The target is a ribosomal protein eL8/eL30/eS12/Gadd45 domain-containing protein.

Target sequence: MTKDKVLRLIGLAMKAGKVVSGEFSVEKCIKSGKAKLVIVAADASENTKKKFEDKCKFYNVPILIYSTKEDLGIALGKGLRSSMTLTEDGFKNAILKITEE

Starting antibody Fv, numbered sequentially along each chain: VH: QVQLKESGPGLVAPSQSLSITCTVSGFPLSKLNLSWIRQPPGKGLEWLGVIGRYDYASYNSAFLSRLSISKDNSKSQVFLKMNSLQTDDTAIYYCVRTTKNDLNVWGAGTTVTVSS VL: DVLMTQTPLSLPVSLGDQASISCRSSQSLLDSDGNTYLEWYLQKPGQSPQLLIYKASNRASGVPDRFSGSGSGTDFTLKINRVEAEDLGLYYCFQILHLPYTFGGGTKLEIK

All structures and binding effects described here are computed, and none is measured.

## Design 1

Problem: Is light His98Gln, in CDR-L3, expected to increase affinity for the target?

Solution: No; a large decrease is expected. The histidine has no steady target contact, so contacts do not explain why the variant cannot be docked with confidence.

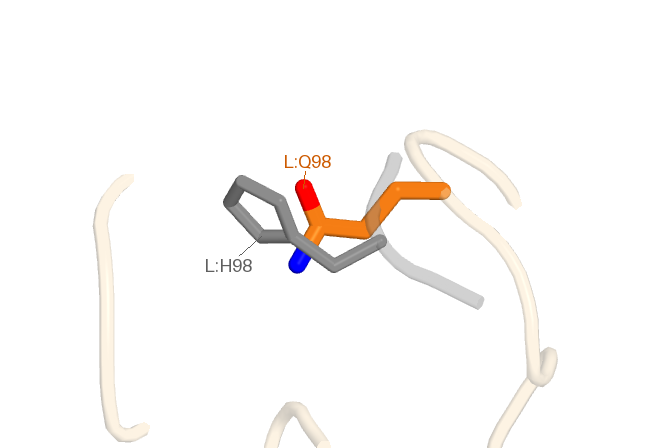
Light His98Gln, with no target residue near enough to draw; close-ups show old side chains gray, new ones orange and target residues blue. Dashes in these pictures mark polar contacts in a single prediction; the description keeps to bonds found in a majority of the models.

## Design 2

Problem: Is the variant with heavy Lys100Arg (CDR-H3) and light Asp31Gly (CDR-L1) predicted to bind worse than the parent, the best design so far?

Solution: Yes, worse. The original residues form salt bridges with target Glu100 and Lys97, respectively. Arginine keeps its position's charge while glycine removes one, but without a reliable model their effects cannot be separated.

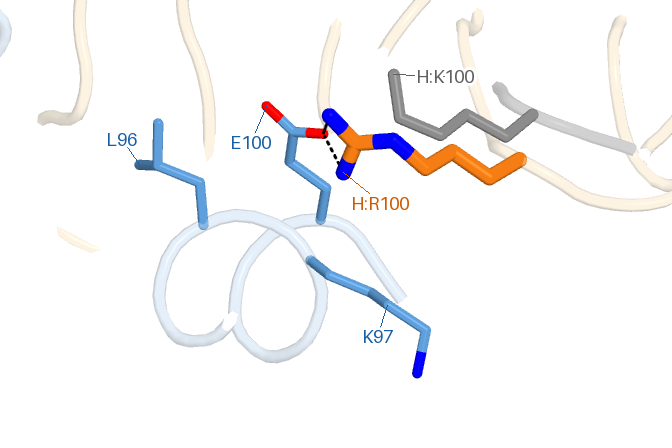
Heavy Lys100Arg with target Leu96, Lys97 and Glu100.

## Design 3

Problem: Would the binder be predicted to bind better or worse after light Tyr37Leu, in CDR-L1?

Solution: Much worse, apparently. The tyrosine only grazes target Lys97, and the variant's placement is uncertain. The ring may support neighboring loops in a way leucine cannot.

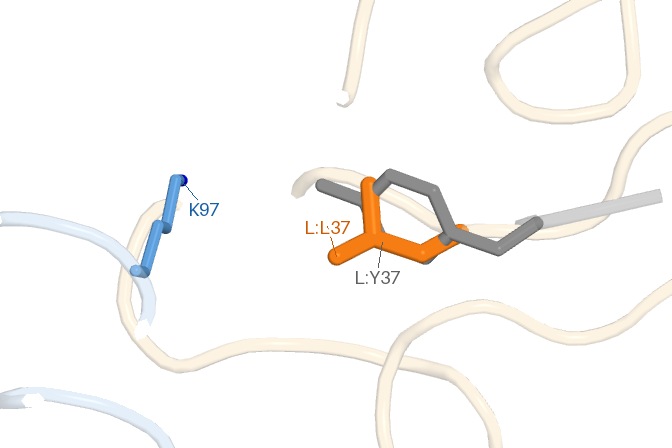
Light Tyr37Leu with target Lys97.

## Design 4

Problem: With heavy Tyr54Glu (CDR-H2) and light Asp33Phe (CDR-L1), would the modelled binder lose grip?

Solution: Yes, its predicted grip loosens greatly. Heavy Tyr54 lies against target Tyr66 and Thr99 and shares a backbone hydrogen bond with Ile65, while light Asp33 pairs with target Lys97. No convincing complex emerges, and losing either the ring or the salt bridge could be responsible.

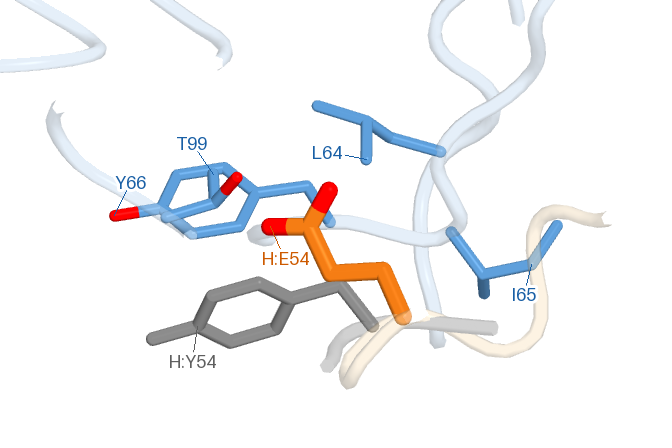
Heavy Tyr54Glu, overlaid on the parent's pose, with target Leu64, Ile65, Tyr66 and Thr99.

## Design 5

Problem: Should I expect heavy Tyr56Phe, in CDR-H2, to boost binding?

Solution: No, expect a decline. The tyrosine rests on target Leu64 and Leu96, whereas the phenylalanine meets target Leu7, Arg8, Gly11 and Ala75 in a different binding pose. The result therefore says little about which ring suits the original patch.

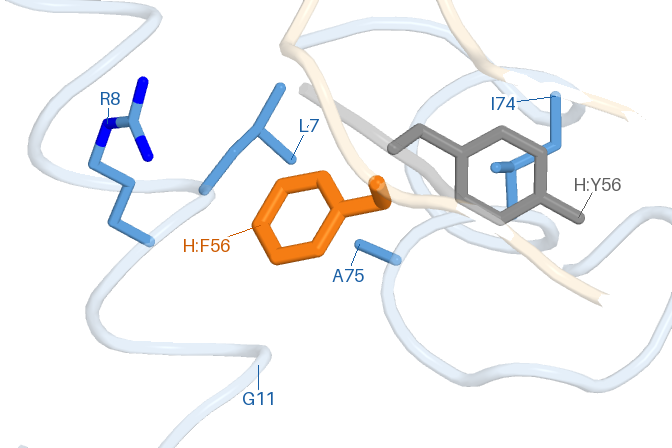
Heavy Tyr56Phe, with the parent overlaid on the new pose, near target Leu7, Arg8, Gly11 and Ala75.

## Design 6

Problem: Is heavy Lys100Arg alone expected to increase affinity?

Solution: No; a large decrease is expected. The lysine forms a salt bridge with target Glu100, and the variant has no dependable pose. Since both residues are positive, arginine's broader tip may be a poor fit.

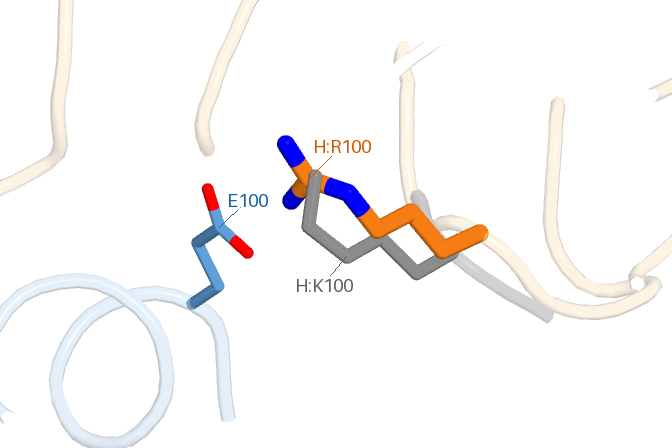
Heavy Lys100Arg, overlaid on the parent's pose, with target Glu100.

## Design 7

Problem: Is the variant with heavy Asn33Arg (CDR-H1), Asp55Phe (CDR-H2) and Lys100His predicted to bind worse than the parent?

Solution: Yes, worse. Heavy Asn33 brushes target Glu100, and heavy Asp55 touches target Ile65 near the like-charged Glu53. Phenylalanine might relieve that repulsion, but the shorter, mostly neutral histidine is ill suited to lysine's salt bridge. The complex is too uncertain to assign blame.

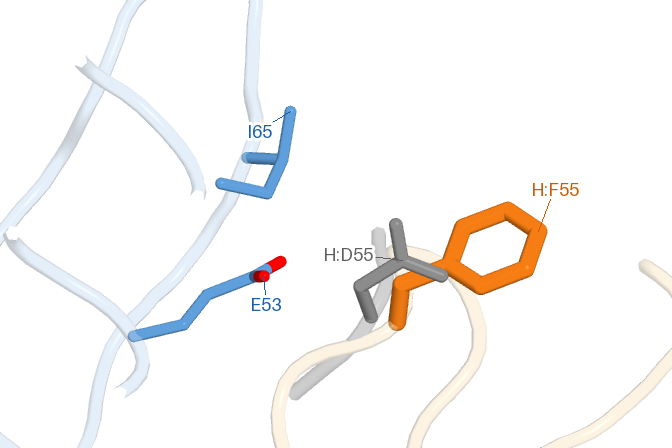
Heavy Asp55Phe with target Glu53 and Ile65.

## Design 8

Problem: Would predicted binding be better or worse after heavy Tyr56Lys?

Solution: Much worse. The ring covers target Leu64 and Leu96, a hydrophobic patch that probably disfavors a charged side chain. The variant finds no clear placement.

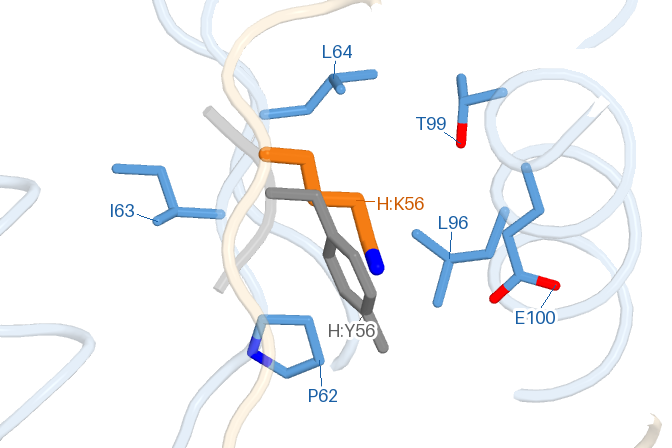
Heavy Tyr56Lys with target Pro62, Leu64 and Leu96.

## Design 9

Problem: With heavy Arg53Lys and Tyr54Asp, both in CDR-H2, would the modelled binder lose grip?

Solution: Yes, its predicted grip loosens. The arginine hydrogen-bonds to the backbone of target Glu101, and the tyrosine lies on target Tyr66 and Thr99. Aspartate offers little packing surface, though the unresolved pose leaves either substitution suspect.

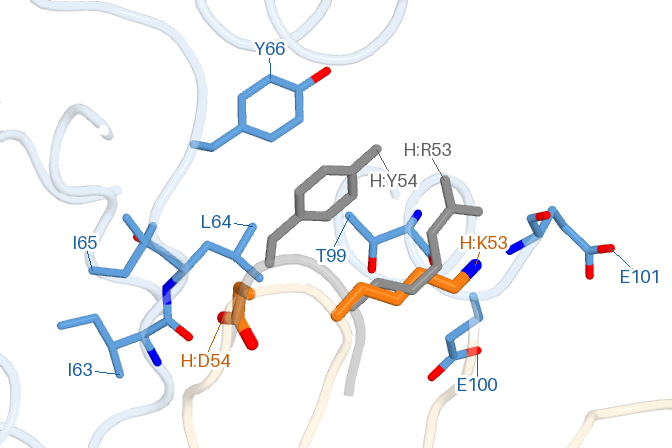
Heavy Arg53Lys and Tyr54Asp, overlaid on the parent's pose, with target Ile65, Tyr66, Thr99 and Glu101.

## Design 10

Problem: Should I expect heavy Tyr59Phe, in CDR-H2, to boost binding?

Solution: No, expect a steep decline. The tyrosine leans on target Lys57, and the variant cannot be placed reliably. Only a hydroxyl is removed, so the packing contact does not explain the drop.

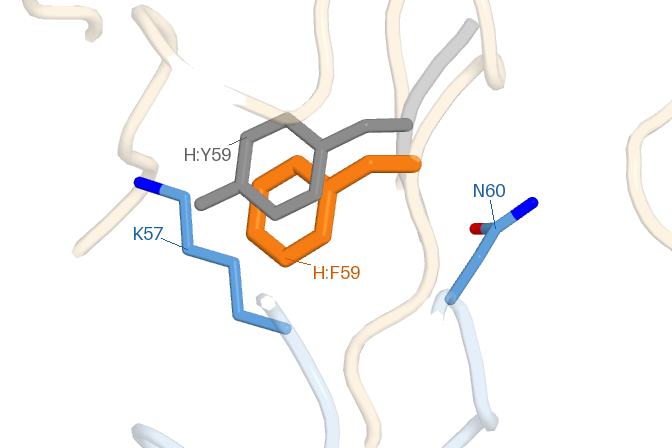
Heavy Tyr59Phe with target Lys57 and Asn60.

## Design 11

Problem: Are heavy Asn33Ser and Ser58Tyr (CDR-H2) together expected to increase affinity?

Solution: Yes, an increase is expected. Heavy Ser58 has no steady contact, but tyrosine reaches the target's Asn60–Val61–Pro62 loop, covering it and hydrogen-bonding to Asn60. Heavy Ser33, like the asparagine, only skims target Glu100.

The new packing plausibly outweighs two losses: the heavy Lys100 salt bridge and a hydrogen bond from heavy Ser68 to target Lys57. Neither substitution is tested alone, and both pass into the new parent.

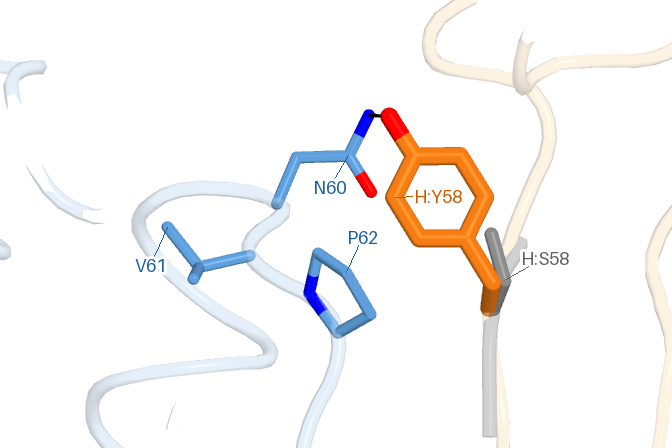
Heavy Ser58Tyr with target Asn60, Val61 and Pro62.

## Design 12

Problem: Is the variant with heavy Tyr56Phe, Ala57Leu and Tyr58Phe, all in CDR-H2, predicted to bind worse than the parent?

Solution: No, it is predicted to bind better. Heavy Phe56 keeps the packing on target Pro62, Leu64 and Leu96, and heavy Phe58 still covers the loop without the Asn60 hydrogen bond. Heavy Leu57, like alanine, hardly meets target Pro62 and Ile63. The two bonds lost in Design 11 return.

Less polar rings may suit this surface, though Design 5 shows that Tyr56Phe is not helpful in every setting. All three substitutions carry forward.

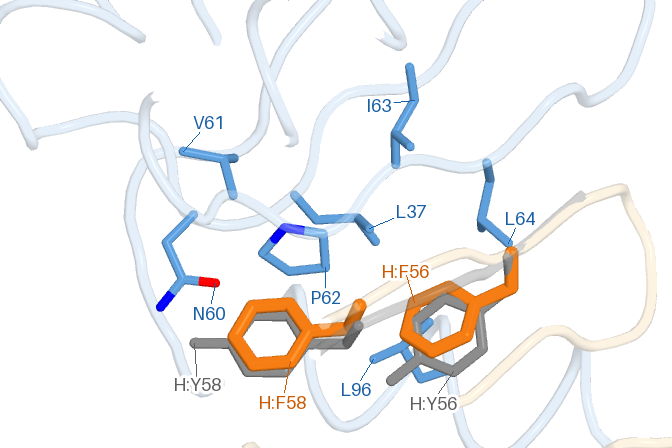
Heavy Tyr56Phe and Tyr58Phe with target Asn60, Val61, Pro62, Leu64 and Leu96.

## Design 13

Problem: Would predicted binding be better or worse after heavy Arg53Ser and Phe56Tyr?

Solution: Much worse. The arginine packs against target Glu101 and bonds to its backbone, whereas the short serine bonds to the backbone of target Thr99. Heavy Tyr56 keeps the same packing partners, which points toward the lost arginine without proving it. New contacts, heavy Tyr54 with target Leu64 and heavy Leu57 with target Ile63, do not compensate.

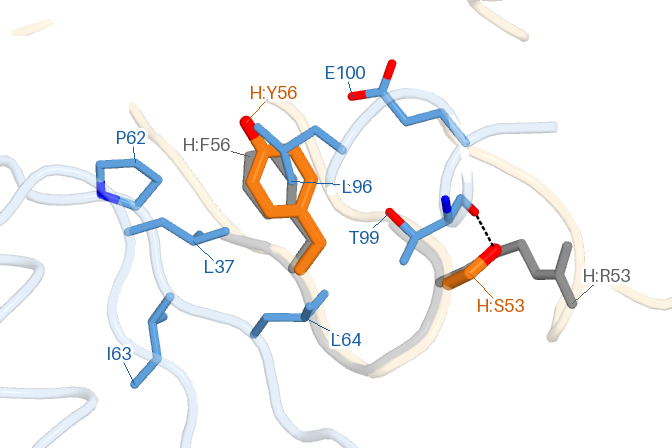
Heavy Arg53Ser and Phe56Tyr with target Pro62, Leu64, Leu96 and Thr99.

## Design 14

Problem: With heavy Tyr59Ile and light Asp33Glu, would the modelled binder lose grip?

Solution: Yes, its predicted grip loosens. Glutamate preserves the salt bridge to target Lys97, but isoleucine gives up the packing on target Lys57 and merely brushes Asn60. Heavy Ser68 also loses its bond to target Lys57, making that region the likelier cause.

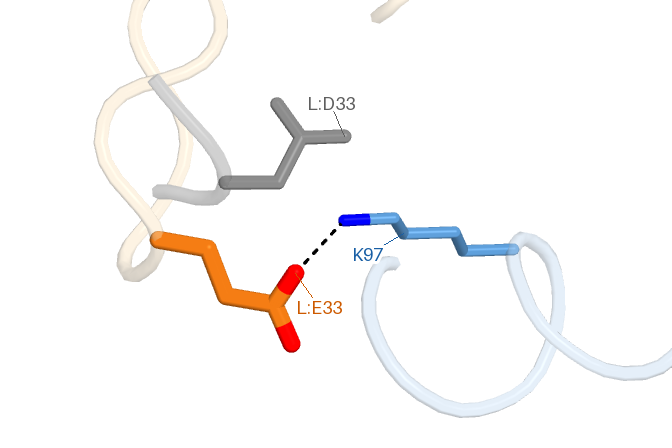
Light Asp33Glu with target Lys97.

## Design 15

Problem: Should I expect light Asp31His and Leu97Gln (CDR-L3) to boost binding?

Solution: Yes, a boost is likely. Histidine trades the salt bridge with target Lys97 for packing on Lys97 and Asn93, plus a hydrogen bond to the Asn93 backbone. Glutamine, like leucine, only grazes target Asn93.

Heavy Lys100 exchanges its salt bridge for packing on target Lys97 and a backbone hydrogen bond to target Glu100, which heavy Thr99 now also bonds. The heavy Ser68 bond disappears. A closer fit along this helix may explain the gain, and both substitutions are kept.

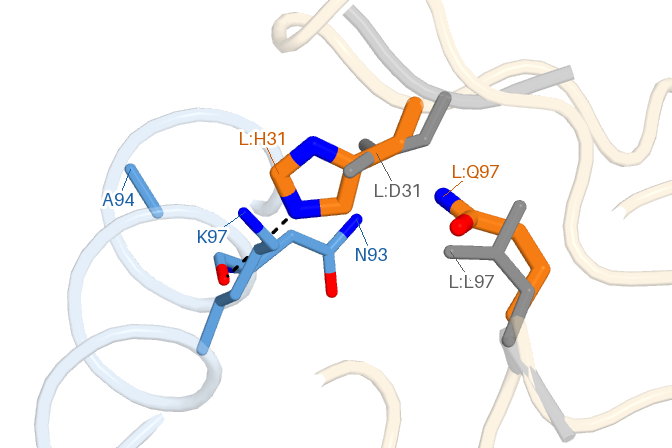
Light Asp31His and Leu97Gln with target Asn93, Ala94 and Lys97.

## Design 16

Problem: Are heavy Tyr59Phe and light Tyr101Leu (CDR-L3) together expected to increase affinity?

Solution: No; a decrease is expected. Phenylalanine still rests on target Lys57, while leucine loses the tyrosine's faint contact with target Glu100. Heavy Thr99 and Lys100 lose their new contacts. The light-chain ring may brace CDR-H3, but Tyr59Phe is also unfavorable alone in Design 10.

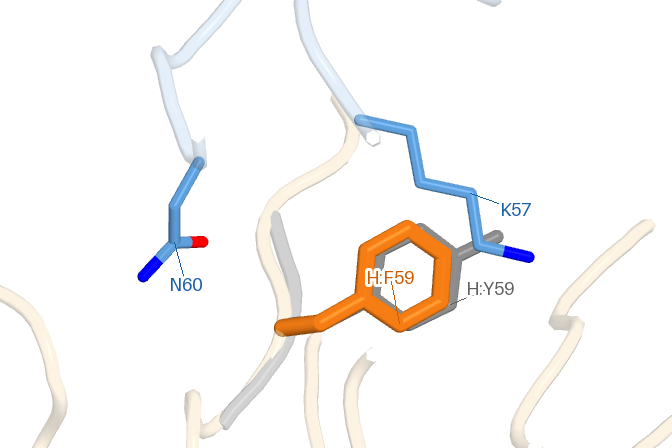
Heavy Tyr59Phe with target Lys57 and Asn60.

## Design 17

Problem: Is the variant with heavy Leu57Pro, Lys100Arg and Asn101Phe (CDR-H3) predicted to bind worse than the parent?

Solution: Yes, far worse. Heavy Leu57 makes little contact, but proline could distort its loop. Heavy Lys100 engages target Lys97 and Glu100, and heavy Asn101 hydrogen-bonds to the target Lys97 backbone, which a phenylalanine side chain cannot do. With no trustworthy pose, any of the three may contribute.

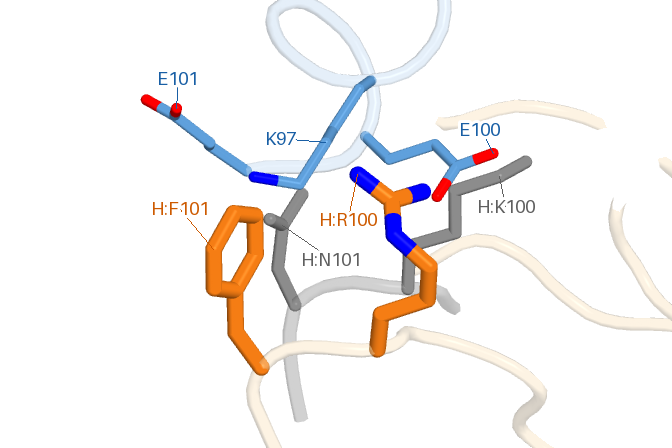
Heavy Lys100Arg and Asn101Phe, overlaid on the parent's pose, with target Lys97, Glu100 and Glu101.

## Design 18

Problem: Would predicted binding be better or worse after light Gln97Glu?

Solution: Better. Glutamine scarcely reaches target Asn93, whereas glutamate hydrogen-bonds to it through both side chain and backbone, perhaps helped by the carboxylate's strength as an acceptor. Heavy Ser33 now packs against target Glu100, although light His31 loses its bond to target Asn93 and light Asp33 its packing on target Lys97. The substitution is kept.

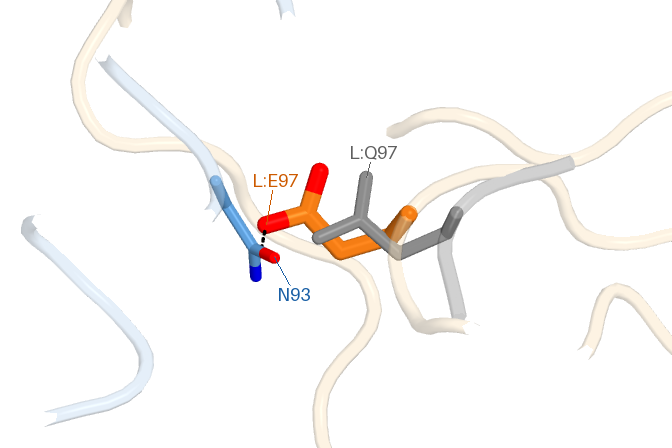
Light Gln97Glu with target Asn93.

## What the predictions favor

Design 18 is the best overall, with a confidently modelled interface and far better predicted binding than the start. It carries heavy Asn33Ser, Tyr56Phe, Ala57Leu and Ser58Phe, and light Asp31His and Leu97Glu.

Final sequence: VH: QVQLKESGPGLVAPSQSLSITCTVSGFPLSKLSLSWIRQPPGKGLEWLGVIGRYDFLFYNSAFLSRLSISKDNSKSQVFLKMNSLQTDDTAIYYCVRTTKNDLNVWGAGTTVTVSS VL: DVLMTQTPLSLPVSLGDQASISCRSSQSLLHSDGNTYLEWYLQKPGQSPQLLIYKASNRASGVPDRFSGSGSGTDFTLKINRVEAEDLGLYYCFQIEHLPYTFGGGTKLEIK

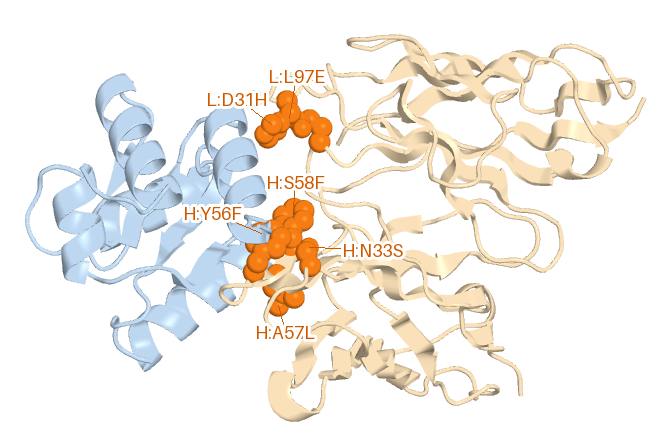
The final complex, with the target pale blue, the binder pale orange and side chains that differ from the start as orange spheres.

Along the target's loop and strand from Asn60 to Tyr66, the predictions favor aromatic rings: heavy Phe58 over the loop, heavy Phe56 on Pro62, Leu64 and Leu96, and heavy Tyr54 against Tyr66. Heavy Tyr59 on target Lys57 and heavy Arg53 at target Glu101 hold the flanks.

Along the target helix bearing Asn93, Lys97 and Glu100, they favor polar partners: light Glu97 for Asn93, light His31 and Asp33 with heavy Asn101 for Lys97, and heavy Thr99 and Lys100 for Glu100.

They disfavor lysine at heavy 56, arginine at heavy 100 and removal of the heavy Tyr59 hydroxyl. Acids at heavy 54 and replacements of heavy Arg53 also fare poorly, though only tested in combinations. Even light His98 and Tyr37, with little or no target contact, appear best left in place.